Client: My target is a bacterial cold shock protein of the CspA family: MAYGTVKFFNQEKGFGFITPDEGGQDVFVHVSAVQGSTLLREGQKVSYEVGQDRRTGKSRAEDVRGA

My starting design is an antibody Fv: VH: QVQLVQSGAEVKKPGSSVKVSCKASGGTSVSKELSWVRQAPGQGLEWMGWIMSRISYTNYAQKFQGRVIITADESSNTAYMELNSLKSEDTAVYYCAKIEFILTESPSGPVYAFFDIWGQGTMVTVSS VL: DIVLTQTPLSLPVSLGDQASISCRSSQSLSDDDGISDVHWYLQKPGQSPKLLIYKTSNRYSGVPDRFSGSGSGTDFTLKISRVEAEDLGVYFCSQEDVILETTFGAGTKLELK

Structure prediction before any mutation:
């Protein structure tokens, strides 16, 4: 379980990035990974699981929830 | 029709900086996503970084981290790429390009990004 | 990091020939949903690059149907059924990672014999 802040979320395109509370590289979030409401807003606090992109091995956010 | 018009050619000395502009027109919104790509003479394309102009979120290629600054001015629908501490190997044509995104419906599927509209290019020559 | 290897680097042709250009990615995408893709650009002499094909096989608006793309996994191909003079130039493939950093192949120059 990780925590972060939505850096931005492009609602029209259905993706965004989360700034991790622990620091490090921003984490990609796909709209379909968001639980409950699909609307994320810039500055929203979230919890998420850290997954890996199957093509690149880089981090993606999974099971993203408002915190 | 969307068009990207870049500023004119520049001749610079080593150690100086250059700032290239890219103005979008033809129905472009301030939320357009722009990338910068350069091409040294006789060589291929090298991705430099991108910006989400509405929110000023940037991502830079590691090679340029610390030397490149990509910004946007929403009121003029213009993006800028500034490259600092110029060296002769920075001689290149610099392009801005509009990014199109396509998402798959799968939560773990890839997002695609490609460049559908390109500016005309700006030649930057670094010589003493 | 992704490395895209294009072959050949130079492809001499006569007008009317078929042409085939290869792009191979250093990363495999074959184990998942089967969606692995590259994009193709043409840079004509003295011009900026222009998008031809996105997501392996989709022709961009205004691109003639003599251009076709195919491939899966790590191997991708751009074909031109009958080369015309306006098709001459350098062809680049590209691929992006999940954080949208883009890599280009080194290019394939399509030129007259």

How does it sit on the target?

Consultant: The model cannot place it with confidence. Every structure and outcome here comes from computational prediction, and none is confirmed by experiment. Numbering runs sequentially along each chain, with no antibody numbering scheme.

Client: What does heavy-chain S31D do?

Consultant: The modelled interface is essentially unchanged. With serine or aspartate at this CDR-H1 position, the placement remains uncertain. We keep the starting design.

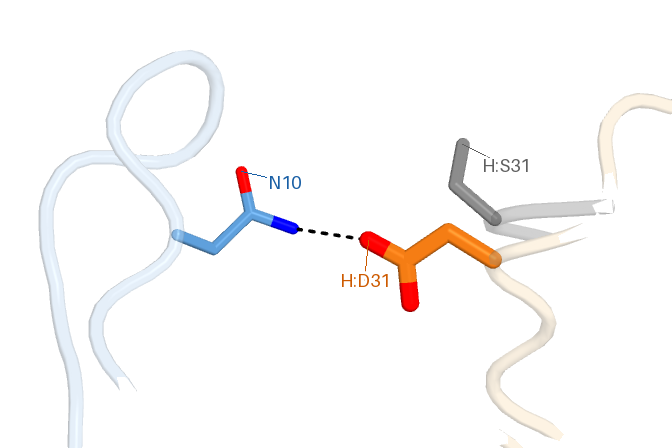
Heavy-chain S31D near target Asn10, with the old side chain gray, the new one orange and target residues blue. Here and below, any dashes link polar atoms that lie close in one sampled model; the text follows the consensus of the predictions, so the two can differ.

Client: And heavy-chain T104I with light-chain I99Q?

Consultant: This candidate is about as likely to bind, by the model. The mutations lie in CDR-H3 and CDR-L3, but there is still no reliable arrangement to read contacts from. Neither is kept.

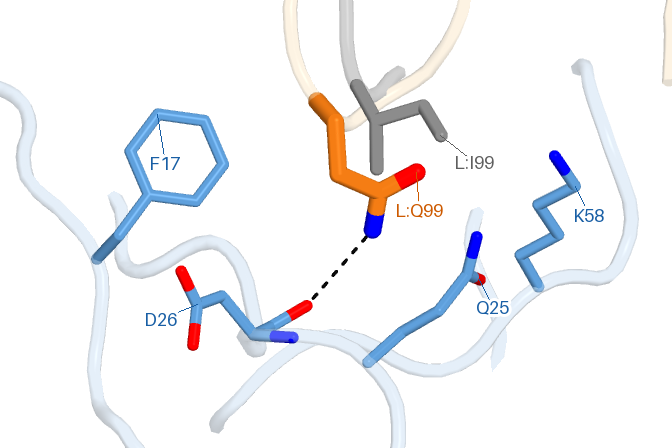
Light-chain I99Q with target Phe17, Gln25, Asp26 and Lys58.

Client: What about heavy-chain S29F/R54K/T104I/P110S?

Consultant: The modelled interface improves, and this becomes the working design. In CDR-H3, the backbones of Ile104 and Ser110 now hydrogen-bond to target His30. Phe29 in CDR-H1 and Lys54 in CDR-H2 make no lasting contact. Replacing proline frees a backbone NH and may let the loop settle, but no single mutation can take the credit.

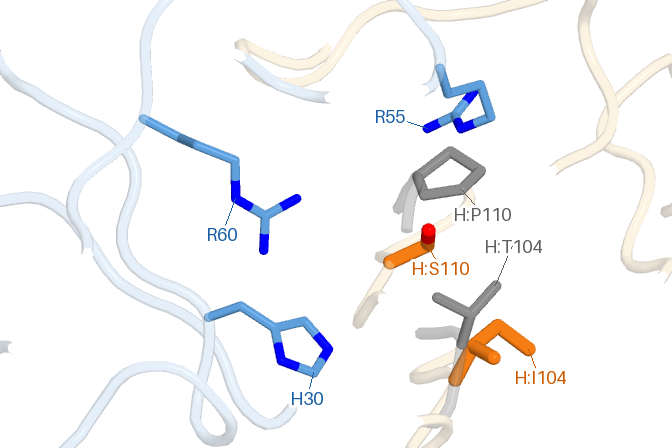
Heavy-chain T104I/P110S with target His30, Arg55 and Arg60.

Client: Does heavy-chain K32N matter?

Consultant: It makes little difference to the modelled interaction. Neither residue at this CDR-H1 position holds on to the target, though heavy-chain Leu103 loses contact with target Val31. Lys32 stays.

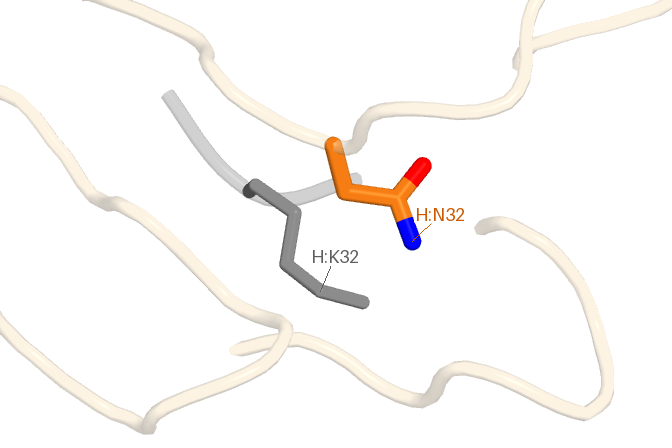
Heavy-chain K32N, with no target residue close enough to draw.

Client: How does heavy-chain I55S with light-chain I99Q fare?

Consultant: The modelled interaction gets stronger, so both join the working design. Light-chain Ile99 only grazes target Phe17 and Lys58, whereas Gln99 rests against target Gln25, a plausible polar partner. In CDR-H2, Ile55 lies against target Phe8, while the smaller Ser55 just brushes Phe8 and Glu42. Light-chain Asp37 also loses a salt bridge to target Arg55. These contacts leave the source of the gain unclear.

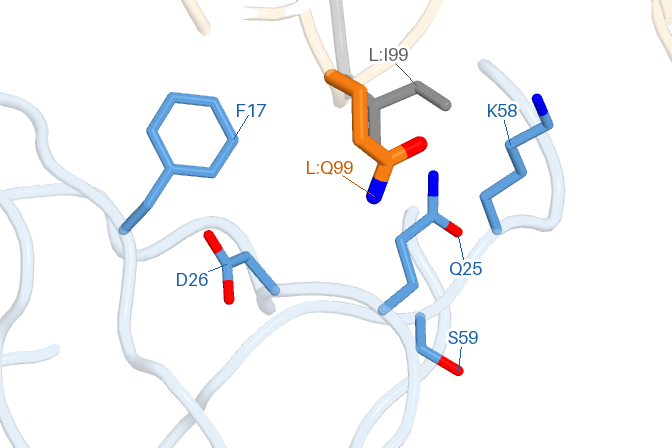
Light-chain I99Q with target Phe17, Gln25, Asp26, Lys58 and Ser59.

Client: What happens with heavy-chain M52W?

Consultant: The modelled interface deteriorates. Met52 in CDR-H2 nestles against target Phe8 and Phe15. Tryptophan keeps Phe8 but trades Phe15 for the polar Asn10 and Lys13. A flexible methionine probably fits this aromatic surface more easily than a large, rigid ring, so it stays.

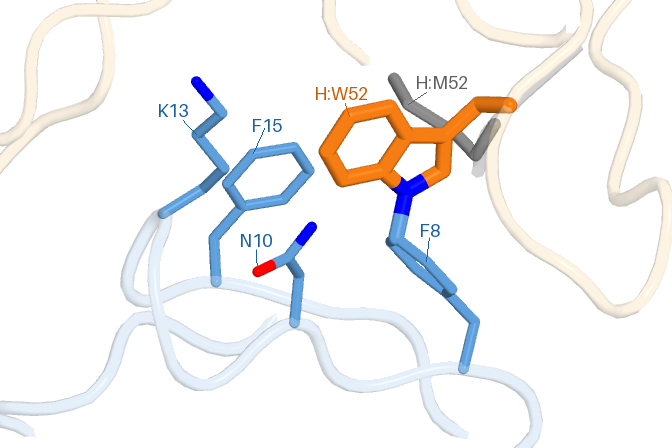
Heavy-chain M52W with target Phe8, Asn10, Lys13 and Phe15.

Client: And heavy-chain G109P?

Consultant: The candidate is more likely to bind, by the model, and we carry it forward. Proline keeps glycine's backbone hydrogen bond to target Arg60 and lays its ring against target His30. Neighboring Ser108 also gains contact with target Arg54. Proline may both add surface and stiffen CDR-H3 in a useful shape.

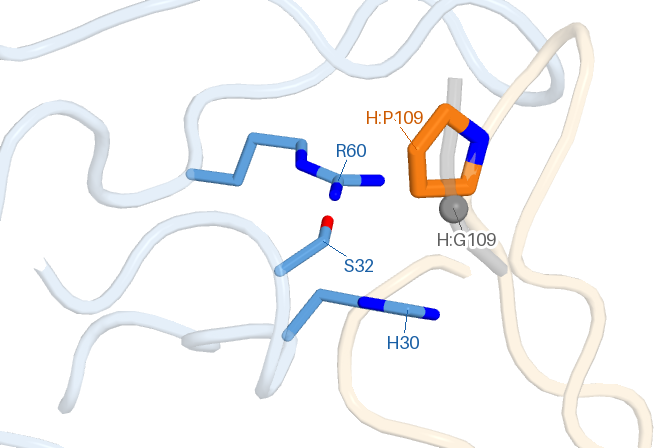
Heavy-chain G109P with target His30, Ser32 and Arg60.

Client: What about heavy-chain Y57V with light-chain D33G/E96D/D97E?

Consultant: The modelled interaction gets much weaker, and all are dropped. Tyr57 in CDR-H2 covers target Lys7, Phe8 and Phe17 and hydrogen-bonds to Asp26, while valine retains only Lys7 and Phe8. In CDR-L1, Gly33 gives up a faint contact with target Arg54. In CDR-L3, Glu96 loses its backbone hydrogen bond and salt bridge to target Arg55, and Asp97 its salt bridge to Lys58. The antibody also moves on the target. Both CDR-L3 swaps preserve charge, so side-chain length may matter, but the causes cannot be separated.

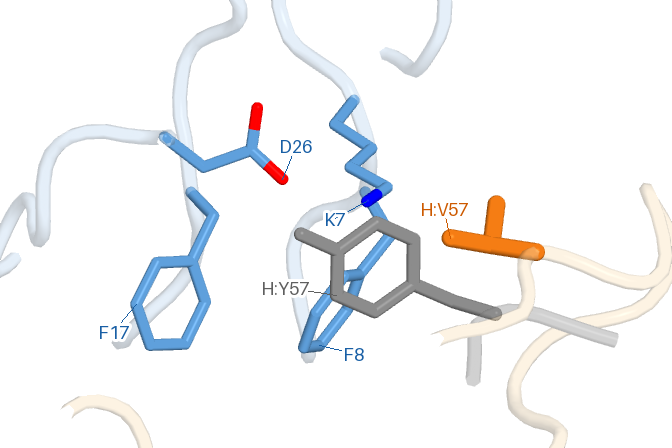
Heavy-chain Y57V with target Lys7, Phe8, Phe17 and Asp26.

Client: What does heavy-chain V111I do?

Consultant: It leaves the design less likely to bind, by the model. Like valine, isoleucine sits against target Phe15 and Phe28, but this CDR-H3 position loses its backbone hydrogen bond to target Arg55. Light-chain Glu96 loses its salt bridge to that arginine too. The added bulk may nudge the loop out of place. We keep Val111.

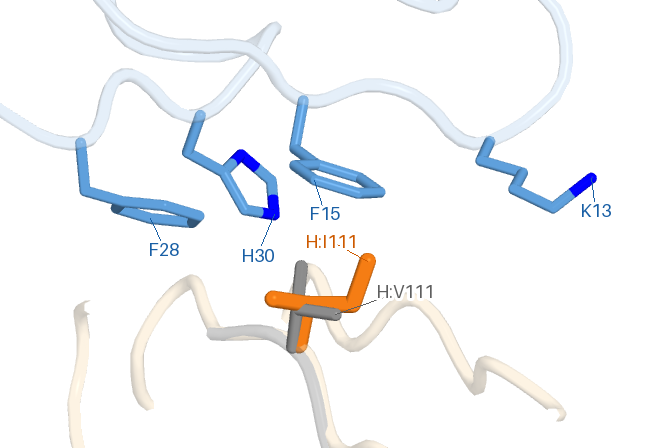
Heavy-chain V111I with target Lys13, Phe15, Phe28 and His30.

Client: And heavy-chain Y57R/V111L with light-chain D31T/S36V?

Consultant: The modelled interface deteriorates sharply, so none is kept. Heavy-chain Arg57 gains a salt bridge to target Glu42 and a hydrogen bond to the Lys7 backbone, but gives up Phe17 and Asp26. Leu111 preserves valine's contacts, and the CDR-L1 positions have little or no contact either way. Elsewhere, heavy-chain Met52, Leu103 and Ile104 lose target Phe15, Gly14 and His30 respectively. Those losses may outweigh the new bonds, though no one mutation can be blamed.

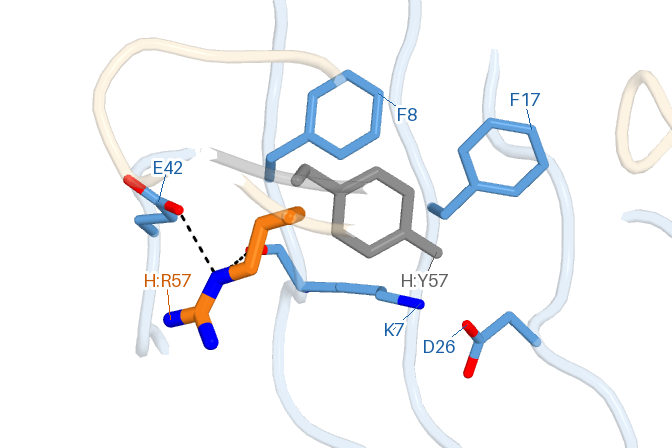
Heavy-chain Y57R with target Lys7, Phe8, Phe17, Asp26 and Glu42.

Client: How does heavy-chain S108Y fare?

Consultant: The modelled interaction strengthens, and Tyr108 enters the working design. Serine at this CDR-H3 position only leans on target Arg54. Tyrosine contacts both Arg54 and Arg60 and hydrogen-bonds to the Arg54 backbone. An aromatic ring suits arginine's long chain and flat charged tip, which likely explains the gain.

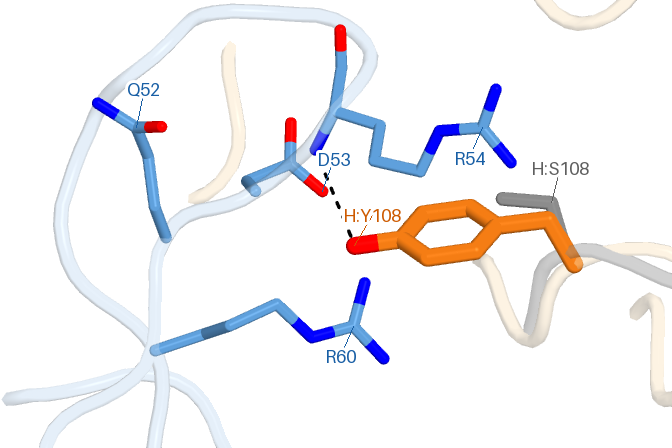
Heavy-chain S108Y with target Gln52, Asp53, Arg54 and Arg60.

Client: What about light-chain V98E?

Consultant: That candidate is far less likely to bind, by the model. Val98 in CDR-L3 tucks among target Phe28, Asp53, Lys58 and Arg60, whereas glutamate touches only Lys58. The antibody repositions, and heavy-chain Ile104, Ser110 and Tyr108 lose their hydrogen bonds to target His30 and Arg54. Despite the positive charges nearby, this spot seems to need a compact, nonpolar side chain. Val98 stays.

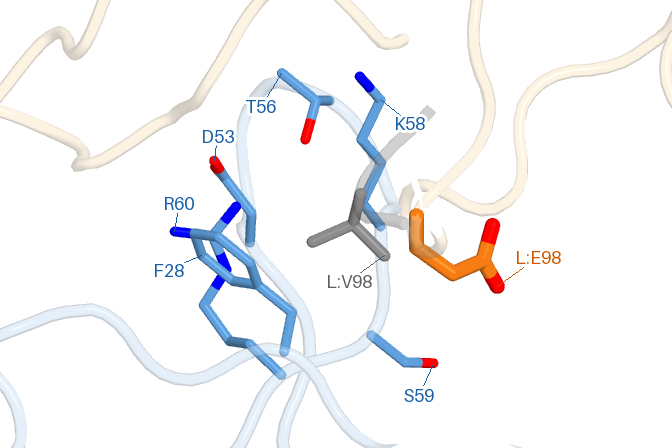
Light-chain V98E with target Phe28, Asp53, Thr56, Lys58, Ser59 and Arg60.

Client: Does heavy-chain Y57H change things?

Consultant: The modelled interface holds about level. Histidine keeps target Lys7 and Phe8 but loses Phe17 and Asp26. Meanwhile heavy-chain Ser53 meets target Phe8, and Ser55 hydrogen-bonds to target Glu42, perhaps compensating. The working design retains tyrosine.

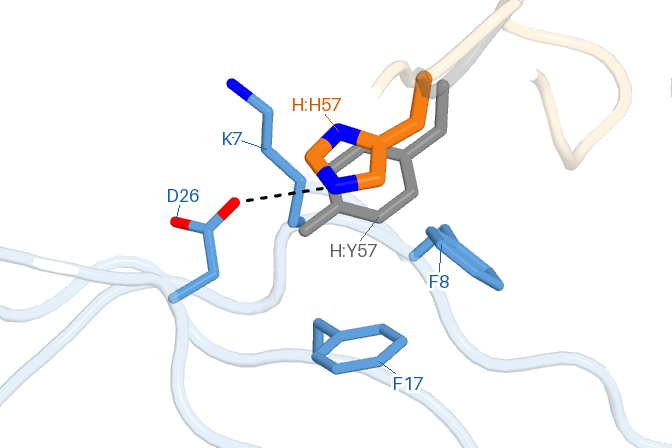
Heavy-chain Y57H with target Lys7, Phe8, Phe17 and Asp26.

Client: And heavy-chain Y57T with light-chain Y60F?

Consultant: The modelled interaction is about as strong as before, and neither is adopted. Threonine also keeps only target Lys7 and Phe8, with the same gains nearby, and heavy-chain Trp50 now reaches Phe8 too. Light-chain position 60, in CDR-L2, has no stable contact either way. Tyr57 therefore looks replaceable, so losing its contacts probably cannot alone explain the earlier large drops.

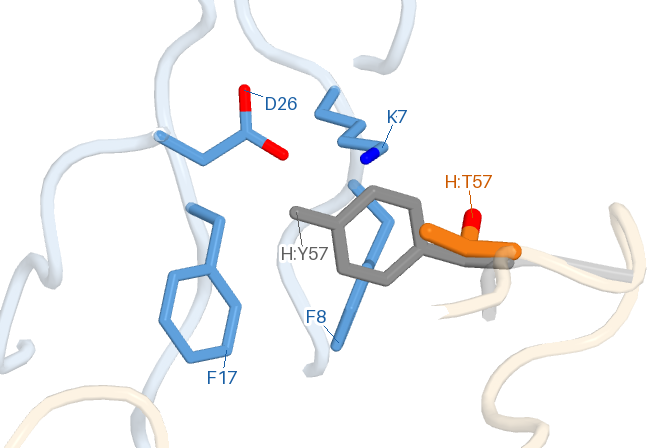
Heavy-chain Y57T with target Lys7, Phe8, Phe17 and Asp26.

Client: What happens with heavy-chain F101Y and light-chain E96G?

Consultant: The modelled interface deteriorates greatly, and we keep neither. In CDR-H3, Tyr101 touches target Lys13 and Phe15 just as phenylalanine does. Light-chain Gly96 loses the backbone hydrogen bond to target Arg55, and Asp97 forms a salt bridge with that arginine. The complex rearranges, separating heavy-chain Leu103, Ile104 and Tyr108 from partners at target Gly14, His30 and Arg54. Glycine may loosen CDR-L3, but the added hydroxyl could also contribute.

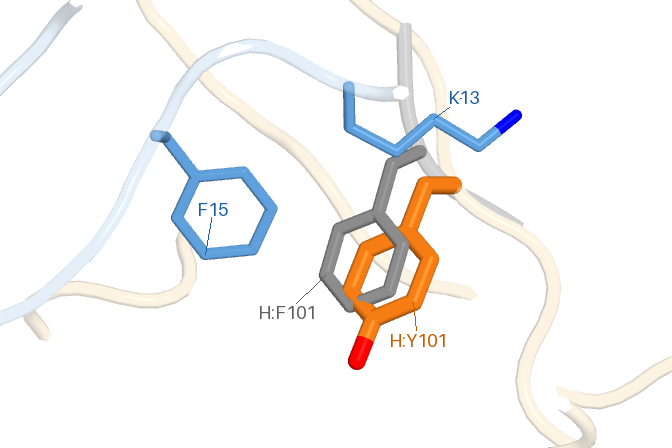
Heavy-chain F101Y with target Lys13 and Phe15.

Client: What does heavy-chain S31D do in the present working design?

Consultant: The modelled interaction again stays much the same. Neither side chain engages the target steadily, although heavy-chain Ser55 gains contact with target Phe8. Ser31 remains.

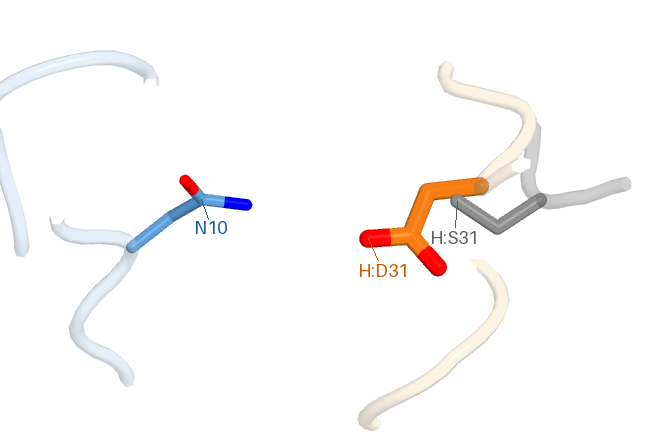
Heavy-chain S31D near target Asn10.

Client: And light-chain L29G?

Consultant: By the model, binding is no more or less likely. Leu29 in CDR-L1 rests on target Gly57, while glycine only skims Arg54 and Arg55, and light-chain Val98 picks up target Thr56. The leucine contact seems dispensable, but with no gain we leave it in place.

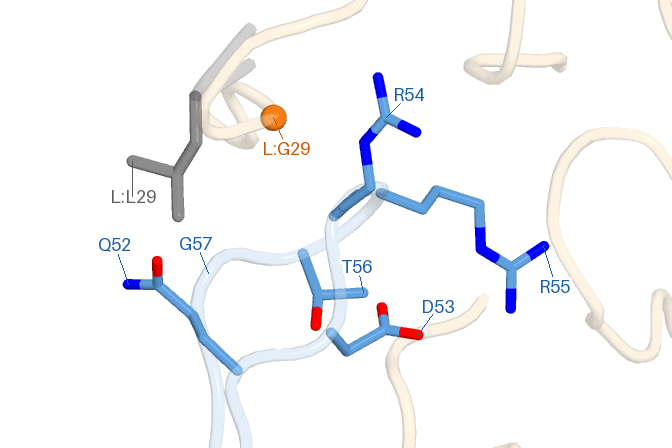
Light-chain L29G with target Gln52, Asp53, Arg54, Arg55, Thr56 and Gly57.

Client: What about heavy-chain M52W/Y108D/S110T with light-chain V98E?

Consultant: The modelled interaction weakens severely, and the candidate is set aside. Heavy-chain Trp52 contacts target Phe8, Phe15 and Phe17 this time. Asp108 forms salt bridges with target Arg54 and Arg60 but sits near the like-charged Asp53. Thr110 loses the bond to target His30, as does Ile104, and light-chain Glu98 again retains only target Lys58. The antibody settles differently, with light-chain Lys55 close to target Arg55. M52W and V98E each hurt alone, so they could account for the drop without help from the others.

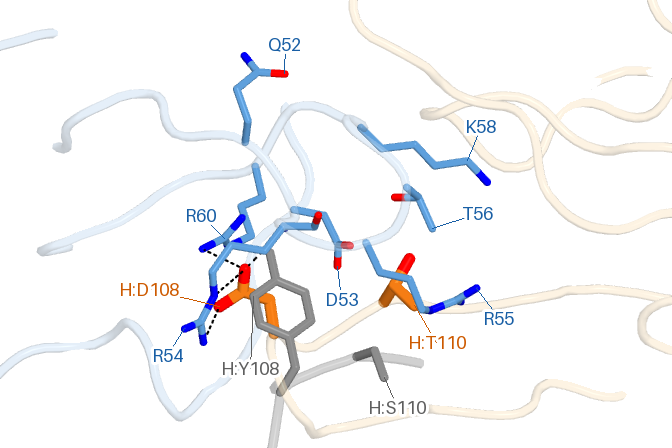
Heavy-chain Y108D/S110T with target Gln52, Asp53, Arg54, Arg55, Thr56, Lys58 and Arg60.

Client: Which design is best overall?

Consultant: The working design, carrying heavy-chain S29F/R54K/I55S/T104I/S108Y/G109P/P110S and light-chain I99Q: VH: QVQLVQSGAEVKKPGSSVKVSCKASGGTFVSKELSWVRQAPGQGLEWMGWIMSKSSYTNYAQKFQGRVIITADESSNTAYMELNSLKSEDTAVYYCAKIEFILIESPYPSVYAFFDIWGQGTMVTVSS VL: DIVLTQTPLSLPVSLGDQASISCRSSQSLSDDDGISDVHWYLQKPGQSPKLLIYKTSNRYSGVPDRFSGSGSGTDFTLKISRVEAEDLGVYFCSQEDVQLETTFGAGTKLELK

It is far more likely to bind than the starting design, by the model, and its predicted interface is confident.

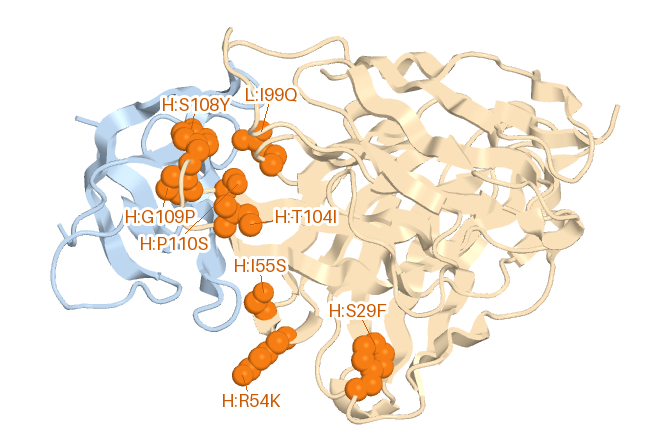
The final complex, with the target pale blue, the binder pale orange and side chains that differ from the start as orange spheres.

Client: So what does this target want from a binder?

Consultant: The predictions favor hydrophobic cover for the target's strand residues Phe8, Phe15, Phe17 and Phe28. Heavy-chain Trp50, Met52, Phe101 and Val111 supply it, along with light-chain Val98 and Leu100. Fit matters, with flexible methionine preferred at heavy-chain 52 and small valines at heavy-chain 111 and light-chain 98.

They also favor a CDR-H3 that offers backbone hydrogen bonds to target His30 from positions 104 and 110, with proline at 109 and tyrosine at 108 against target Arg54 and Arg60. Light-chain Glu96 and Asp97, facing target Arg55 and Lys58, look worth preserving, although neither is changed in isolation. Heavy-chain 31, 32 and 57 and light-chain 29 tolerate some substitution.

The predictions argue against tryptophan at heavy-chain 52, isoleucine at heavy-chain 111 and glutamate at light-chain 98, and against accepting new salt bridges at the cost of the hydrophobic contacts and the bonds to His30.